Changing a nanobody against an archaeal 4'-phosphopantetheinyl transferase domain

The target is a 4'-phosphopantetheinyl transferase domain-containing protein from Archaea.

Target sequence: MTIKNRGVIGVGIDIEDISRFRKMSFNKNKEFYRKIFTDNEINYCTKKINLAQHFTARFCAKEAFIKAFPKTSKNKLPNYKDIEILTINGKPLVKYHNKMYNLSISHDKDKAVAVVIIT

Starting nanobody, numbered sequentially along the chain: QVQLVESGGGSVQAGGSLRLSCAASGYTFRRIFEGWFRQAPGKEREGVAALIFSEDILYYADSVKGRFTVSLDNAKNTVYLQMNSLKPEDTALYYCAAMIKRSSGWKGGRERLYWGQGTQVTVSA

In silico complex, binder last:
């Protein structure tokens, strides 16, 4: 049963393997990372022991956001660099063009899954 | 201890139908979503369809829209995936998954991700 009276415009789900970012380490692939992640995200993730996990989570969240983003007649998908994953008071959120969106994300040792809801 | 048990997989000819079931037991409060992922041979696991409890909405991957339907039986705590007009490209190991918010005092809990064992769906041409 679907209820559309709550103002939800879109929803996206994505799953990503953490091994991808372990294999493509930041130090050897800086140009690739800078095309996907904001400077703030890179600064945050590279200070973590499990940096591949943190990068994967953010990539997963960006993919979920892109899937959730309204697919109008214009074929203009959000660019990765315009999407920023923030943590505010322990809660992850998606920032895109000065708007904040709800994000739910979890991972195990191998995979991350993200859900984004656009209202 | 949360457990997800899939059933209903099998072999079918193209154009046929199957219904997968995912029975949940254990701790089920504050589910964020419950739904289905699949992994075809040589491919990465992908989301198929899900019920998003926080907003009472349904998610479908573009490749299955109009052919697959996800539904919930609250009394049995079971989520179903009705798969119609099956194609050989739907052949995959199908996993039920649930993301559940755990309580952790004042700031809420961390989300936990639970997986079923997977059930094979094979669609022959």
């Amino acid at each position: 049963m679907t209820i559309k009276n709550r103002g939800v415009i879109g929803v996206g789900i994505d799953i990503e393997d953490i091994s991808r970012f372990r294999k493509m380490s930041f130090n050897k692939n800086k140009e690739f990372y800078r095309k996907i992640f904001t400077d703030n995200e890179i600064n945050y993730c590279t200070k973590k022991i499990n940096l591949a996990q943190h990068f994967t989570a953010r990539f997963c969240a960006k993919e979920a956001f892109i899937k959730a983003f309204p697919k109008t007649s214009k074929n203009k998908l959000p660019n990765y660099k315009d999407i920023e994953i923030l943590t505010i008071n322990g809660k992850p959120l998606v920032k895109y063009h000065n708007k904040m969106y709800n994000l739910s994300i979890s991972h195990d040792k191998d995979k991350a899954v993200a859900v984004v809801i656009i209202t | 201890q949360v457990q997800l048990v899939e059933s209903g997989g099998g072999s079918v000819q193209a154009g046929g139908s199957l219904r997968l079931s995912c029975a949940a037991s254990g701790y089920t409060f504050r589910r964020i979503f419950e739904g289905w992922f699949r992994q075809a041979p040589g491919k990465e696991r992908e989301g198929v369809a899900a019920l998003i409890f926080s907003e009472d909405i349904l998610y479908y991957a573009d490749s299955v829209k109009g052919r697959f339907t996800v539904s919930l039986d609250n009394a049995k705590n079971t989520v179903y995936l009705q798969m119609n007009s099956l194609k050989p490209e739907d052949t995959a190991l199908y996993y039920c998954a649930a993301m559940i918010k755990r309580s952790s005092g004042w700031k809420g809990g961390r989300e936990r991700l639970y997986w079923g064992q997977g059930t094979q769906v094979t669609v022959s041409a």

All structures and effects on binding here are a computer model's predictions, plausible perhaps, but never measured.

Round 1 changes the binder's F to L at position 33 and Y to F at position 59, which is expected to reduce affinity sharply. Originally, F33 in CDR1 rests against target V113 and V115, and Y59 in CDR2 covers target V11, G12 and I13. The variant cannot be placed reliably, so the smaller side chain, the missing hydroxyl or both could be responsible. The starting nanobody remains the working design.

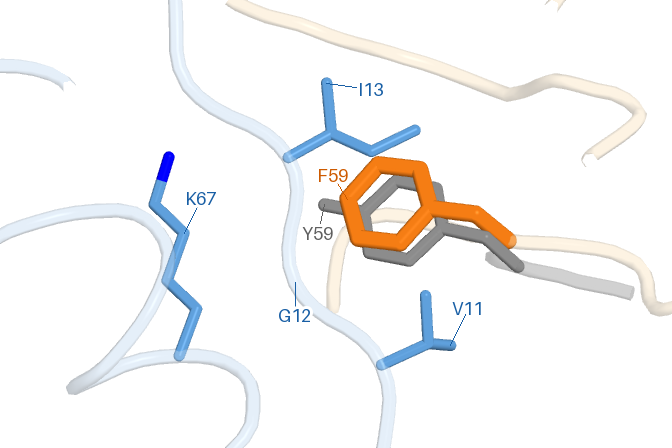
Y to F at position 59, with the old side chain gray, the new one orange, and target V11, G12, I13 and K67 blue. Dashes in these pictures mark polar contacts in a single prediction; a bond that most other predictions lack is treated as absent in the text.

Round 2 changes S to K at position 54 and Y to M at position 59. Predicted affinity falls steeply. Binder S54 only grazes target I117, so losing the ring of Y59 seems the likelier cause, but there is no dependable structure to confirm it.

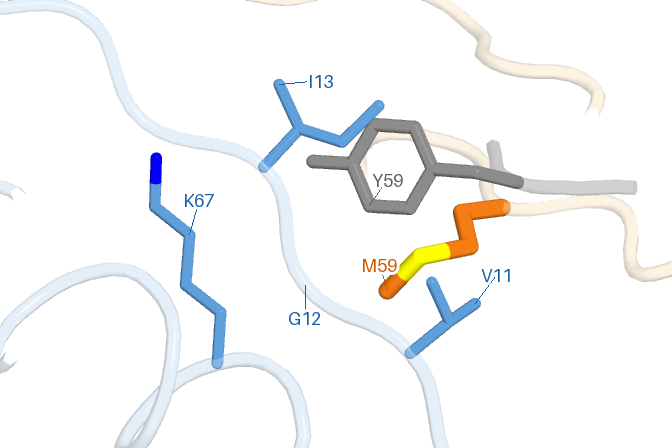
Y to M at position 59, overlaid on the earlier pose near target V11, G12 and I13.

Round 3 changes R to S at position 110 and E to K at position 111, both in CDR3. The pair is expected to enhance affinity and enters the working design. Binder position 110 has no stable contact before or after. The new lysine keeps the backbone hydrogen bond to target S106 and also lies against target S104. That added contact may help, though neither change is tested alone.

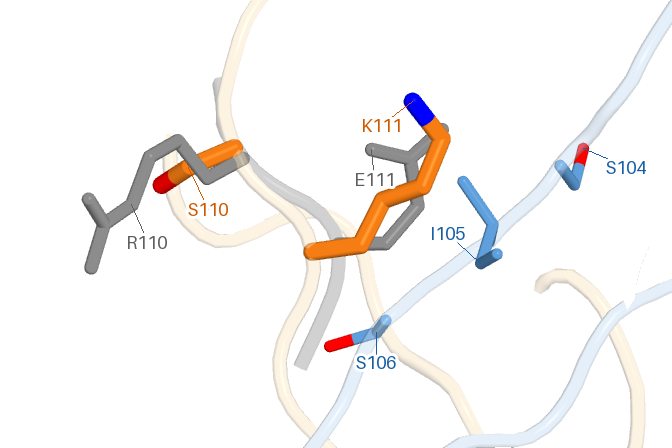
R to S at position 110 and E to K at position 111, with target S104, I105 and S106.

In round 4, I to M at position 57 and R to M at position 112 are expected to reduce affinity, and are dropped. Binder I57 touches target V8 and V11, whereas methionine keeps only V8. Position 112 skims target S106 either way, and binder L113 loses target H107. Thinner packing may explain the result.

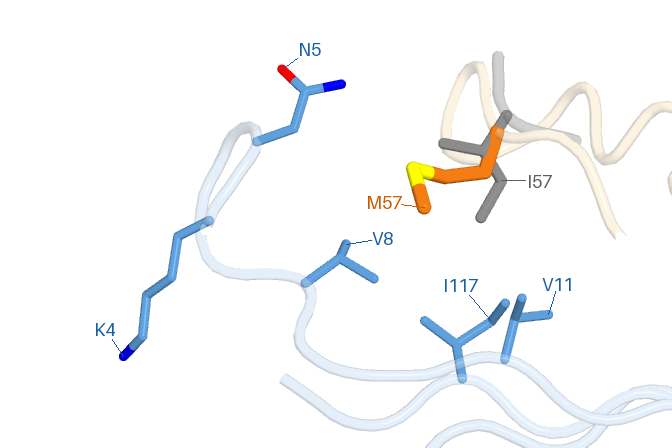
I to M at position 57, near target V8, V11 and I117.

Round 5 brings M to Q at position 99 and K to T at position 107, lowering predicted affinity. In CDR3, M99 spans target S104, I105, S106 and V113. Glutamine hydrogen bonds to both serines but gives up the two hydrophobic residues, and binder K111 loses its contacts. Position 107 loses only a faint touch with target N89 and G90. The new hydrogen bonds apparently do not repay these losses.

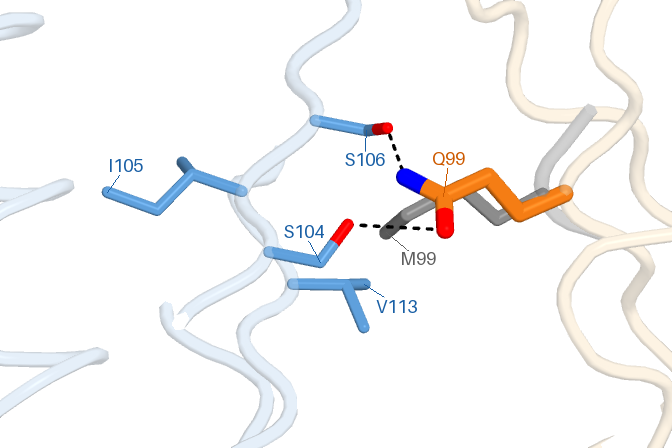
M to Q at position 99, with target S104, I105, S106 and V113.

Round 6 changes E to T at position 55 and Y to D at position 59, and a large drop in affinity is expected. Binder E55 sits against target I117 beforehand, while the variant has no trustworthy placement. A short, charged aspartate is probably a poor cover for the nonpolar strand beneath Y59.

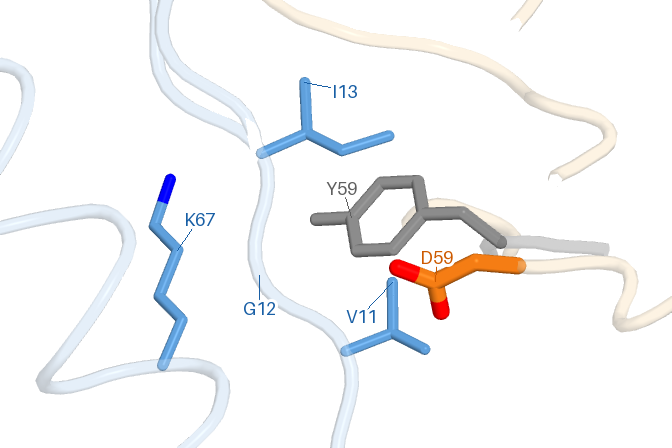
Y to D at position 59, with target V11, G12 and I13.

Round 7, I to L at position 57, is expected to leave affinity about the same. Leucine keeps target V8 and trades target V11 for I117, while binder E44 loses its salt bridge to target R20. One hydrophobic contact seems to stand in for another, and the working design keeps isoleucine.

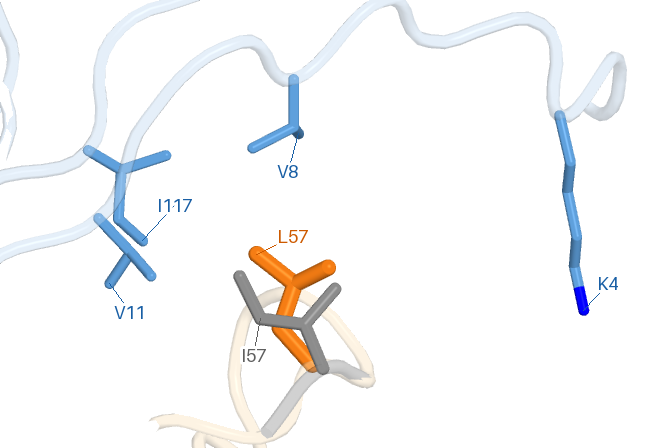
I to L at position 57, among target V8, V11 and I117.

Round 8 changes E to V at position 55. This is expected to enhance affinity and is carried forward. Where glutamate meets only target I117, valine in this CDR2 position reaches target V8 too. Both partners are hydrophobic, so valine plausibly adds packing while avoiding the cost of shielding a charge from water.

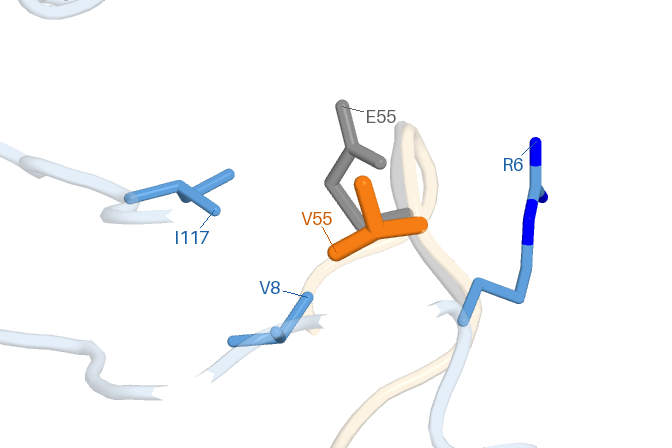
E to V at position 55, with target R6, V8 and I117.

Round 9 pairs D to Q at position 56 with Y to N at position 59, and is expected to reduce affinity greatly. In the working design, D56 shares a backbone hydrogen bond with target K4, and Y59 covers target V11 through I13. The new contacts are too uncertain to read, but asparagine presumably cannot replace the broad face of tyrosine.

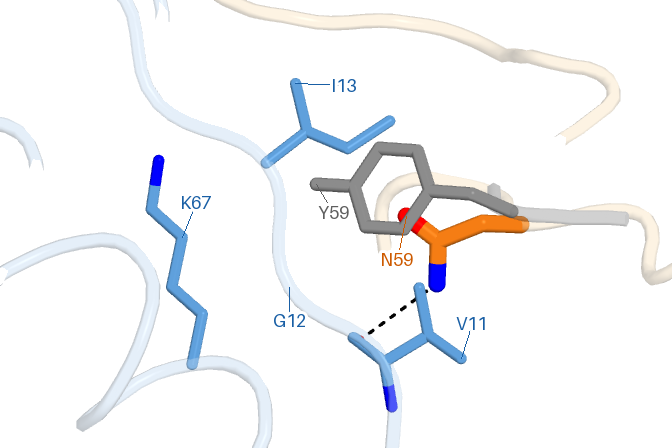
Y to N at position 59, beside target V11, G12 and I13.

In round 10, I to Y at position 52 and S to D at position 54 lower predicted affinity. Binder I52 contacts target V11, whereas tyrosine reaches target V115 and I117 and hydrogen bonds to S104. Aspartate makes no lasting contact. Binder I57 gains target I117, but binder I32, R45 and V55 lose target S104, D17 and V8, respectively. The bulky ring may win its contacts at the expense of others.

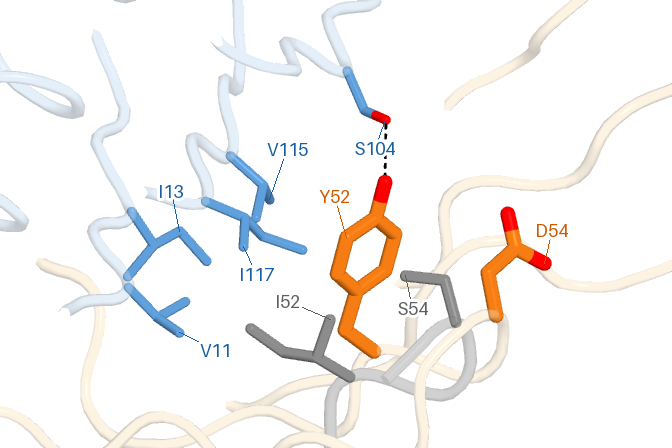
I to Y at position 52 and S to D at position 54, with target V11, S104, V115 and I117.

Round 11 changes I to M at position 52 alone and is expected to reduce affinity. Methionine keeps target V11 and adds target I13 and V115, so the contacts do not explain the loss. Isoleucine stays.

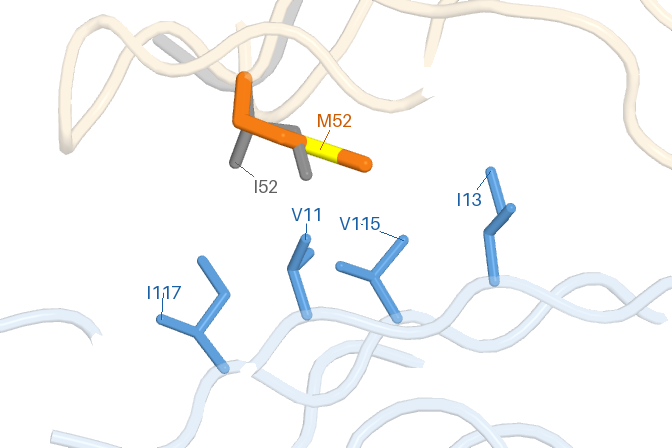
I to M at position 52, near target V11, I13 and V115.

Round 12 changes K to V at position 111 and L to W at position 113, with much weaker binding predicted. Beforehand, binder K111 engages target S104 and S106, and binder L113 nestles against target S106, H107 and V113. The variant finds no convincing fit. Tryptophan may be too large, although valine could share the blame.

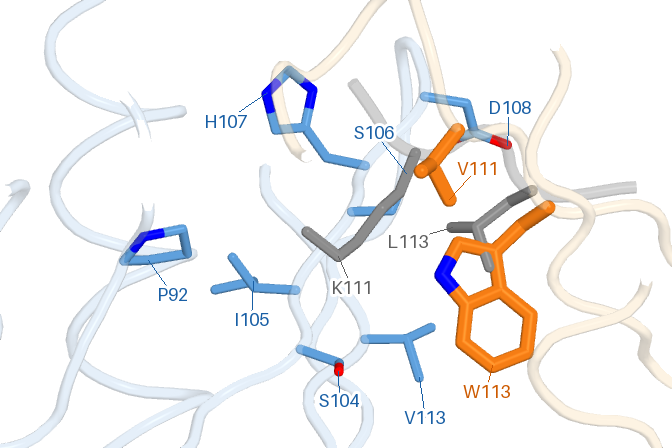
K to V at position 111 and L to W at position 113, with target S104, S106, H107 and V113.

Round 13 combines L to W at position 51 with Y to M at position 59 and is expected to reduce affinity severely. Binder L51 ordinarily touches target I3, and Y59 the strand around target G12. No reliable arrangement emerges, as in the earlier rounds that replace this tyrosine.

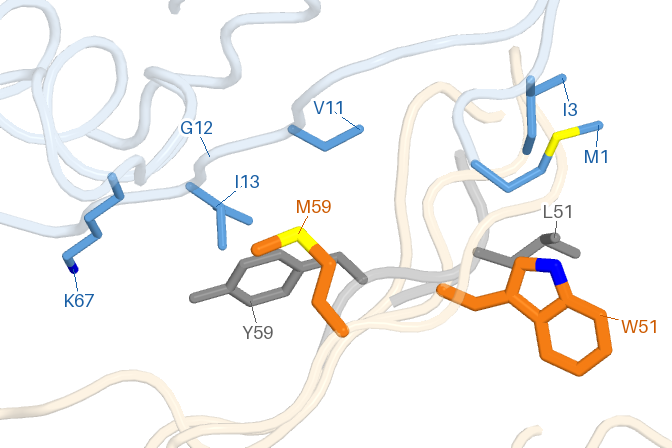
L to W at position 51 and Y to M at position 59, with target I3, V11, G12 and I13.

Round 14 changes G to D at position 108 and L to E at position 113. Expected affinity drops far below that of the working design. The aspartate brushes target H107, where glycine had no stable partner. The glutamate hydrogen bonds to target S106 but gives up leucine's packing and sits near the like charge of target D108. Binder W106 gains target G90 and K91, while binder F37, R45 and K111 lose contacts. Lost packing and repulsion may both contribute.

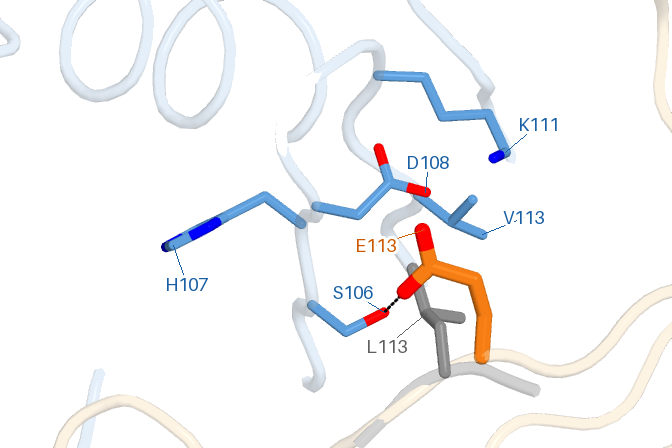
L to E at position 113, with target S106, H107, D108 and V113.

Round 15 changes S to T at position 54 and L to I at position 58. Together they are expected to enhance affinity, and both join the working design. Threonine keeps a marginal contact with target I117 and adds one with target K4, while position 58 lets go of target I3. These contacts offer no clear reason for the gain.

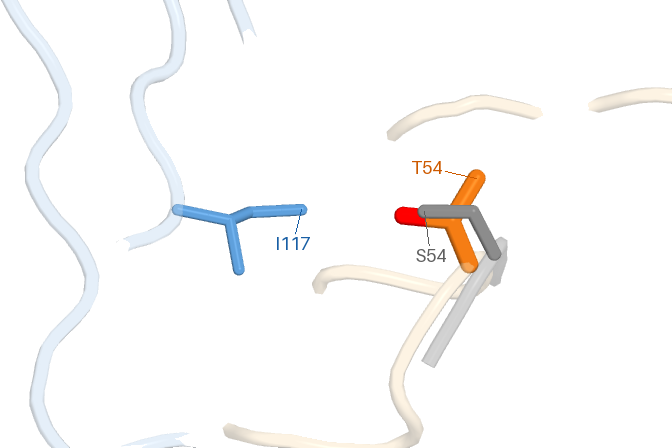
S to T at position 54, beside target I117.

Round 16, L to R at position 113, is expected to reduce affinity markedly and is not kept. Arginine holds none of leucine's contacts with target S106, H107 and V113. Binder F37, R45 and Y59 also lose target V113, D110 and V11, respectively. This lone change suggests that leucine helps seat the wider interface.

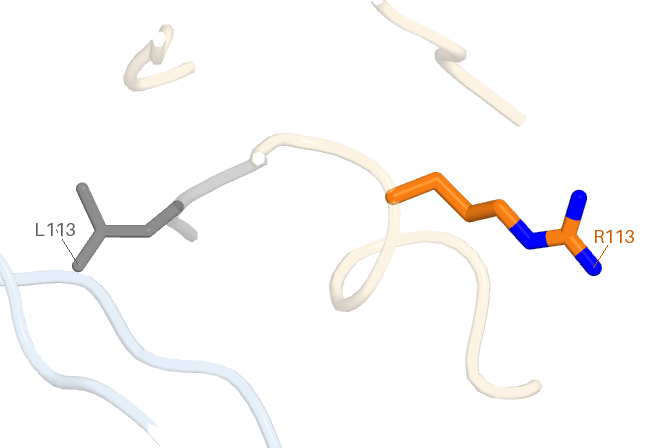
L to R at position 113, with the old binder overlaid on the new pose and no target residue near enough to draw.

The best design comes from round 15 and is predicted to bind far better than the start, with a confidently modelled interface. It carries S to T at position 54, E to V at position 55, L to I at position 58, R to S at position 110 and E to K at position 111.

Final sequence: QVQLVESGGGSVQAGGSLRLSCAASGYTFRRIFEGWFRQAPGKEREGVAALIFTVDIIYYADSVKGRFTVSLDNAKNTVYLQMNSLKPEDTALYYCAAMIKRSSGWKGGSKRLYWGQGTQVTVSA

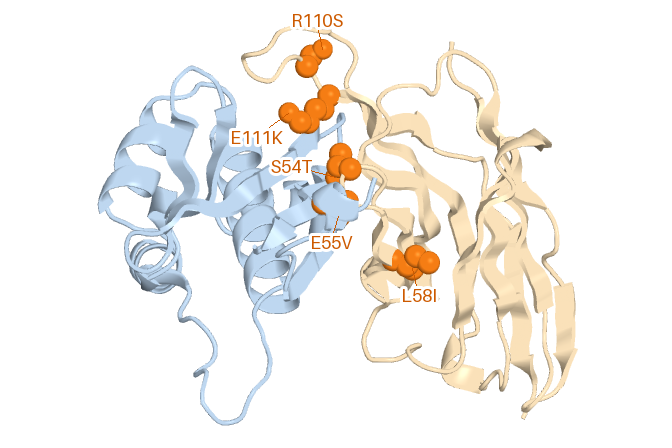
The final complex, target pale blue and binder pale orange, with side chains that differ from the start as orange spheres.

The predictions favor a binder that covers this target's strands with nonpolar side chains. Binder F33, F37 and W115 provide aromatic cover across target I13, I15, V113 and V115, while binder M99 and L113 meet the region around target S106 and V113. In CDR2, they favor isoleucine at 52, valine at 55, isoleucine or leucine at 57, and tyrosine at 59. Binder S110 with K111, and T54 with I58, are supported only as pairs. Salt bridges complete the modelled interface, joining binder R45 to target D17 and D110, binder D56 to target K4, and binder D62 to target K71.

The predictions argue against a charge at binder position 113 and a longer side chain at 52. Less certainly, because other changes accompany them, they disfavor glutamine at 99, tryptophan at 113 and every tested replacement of Y59.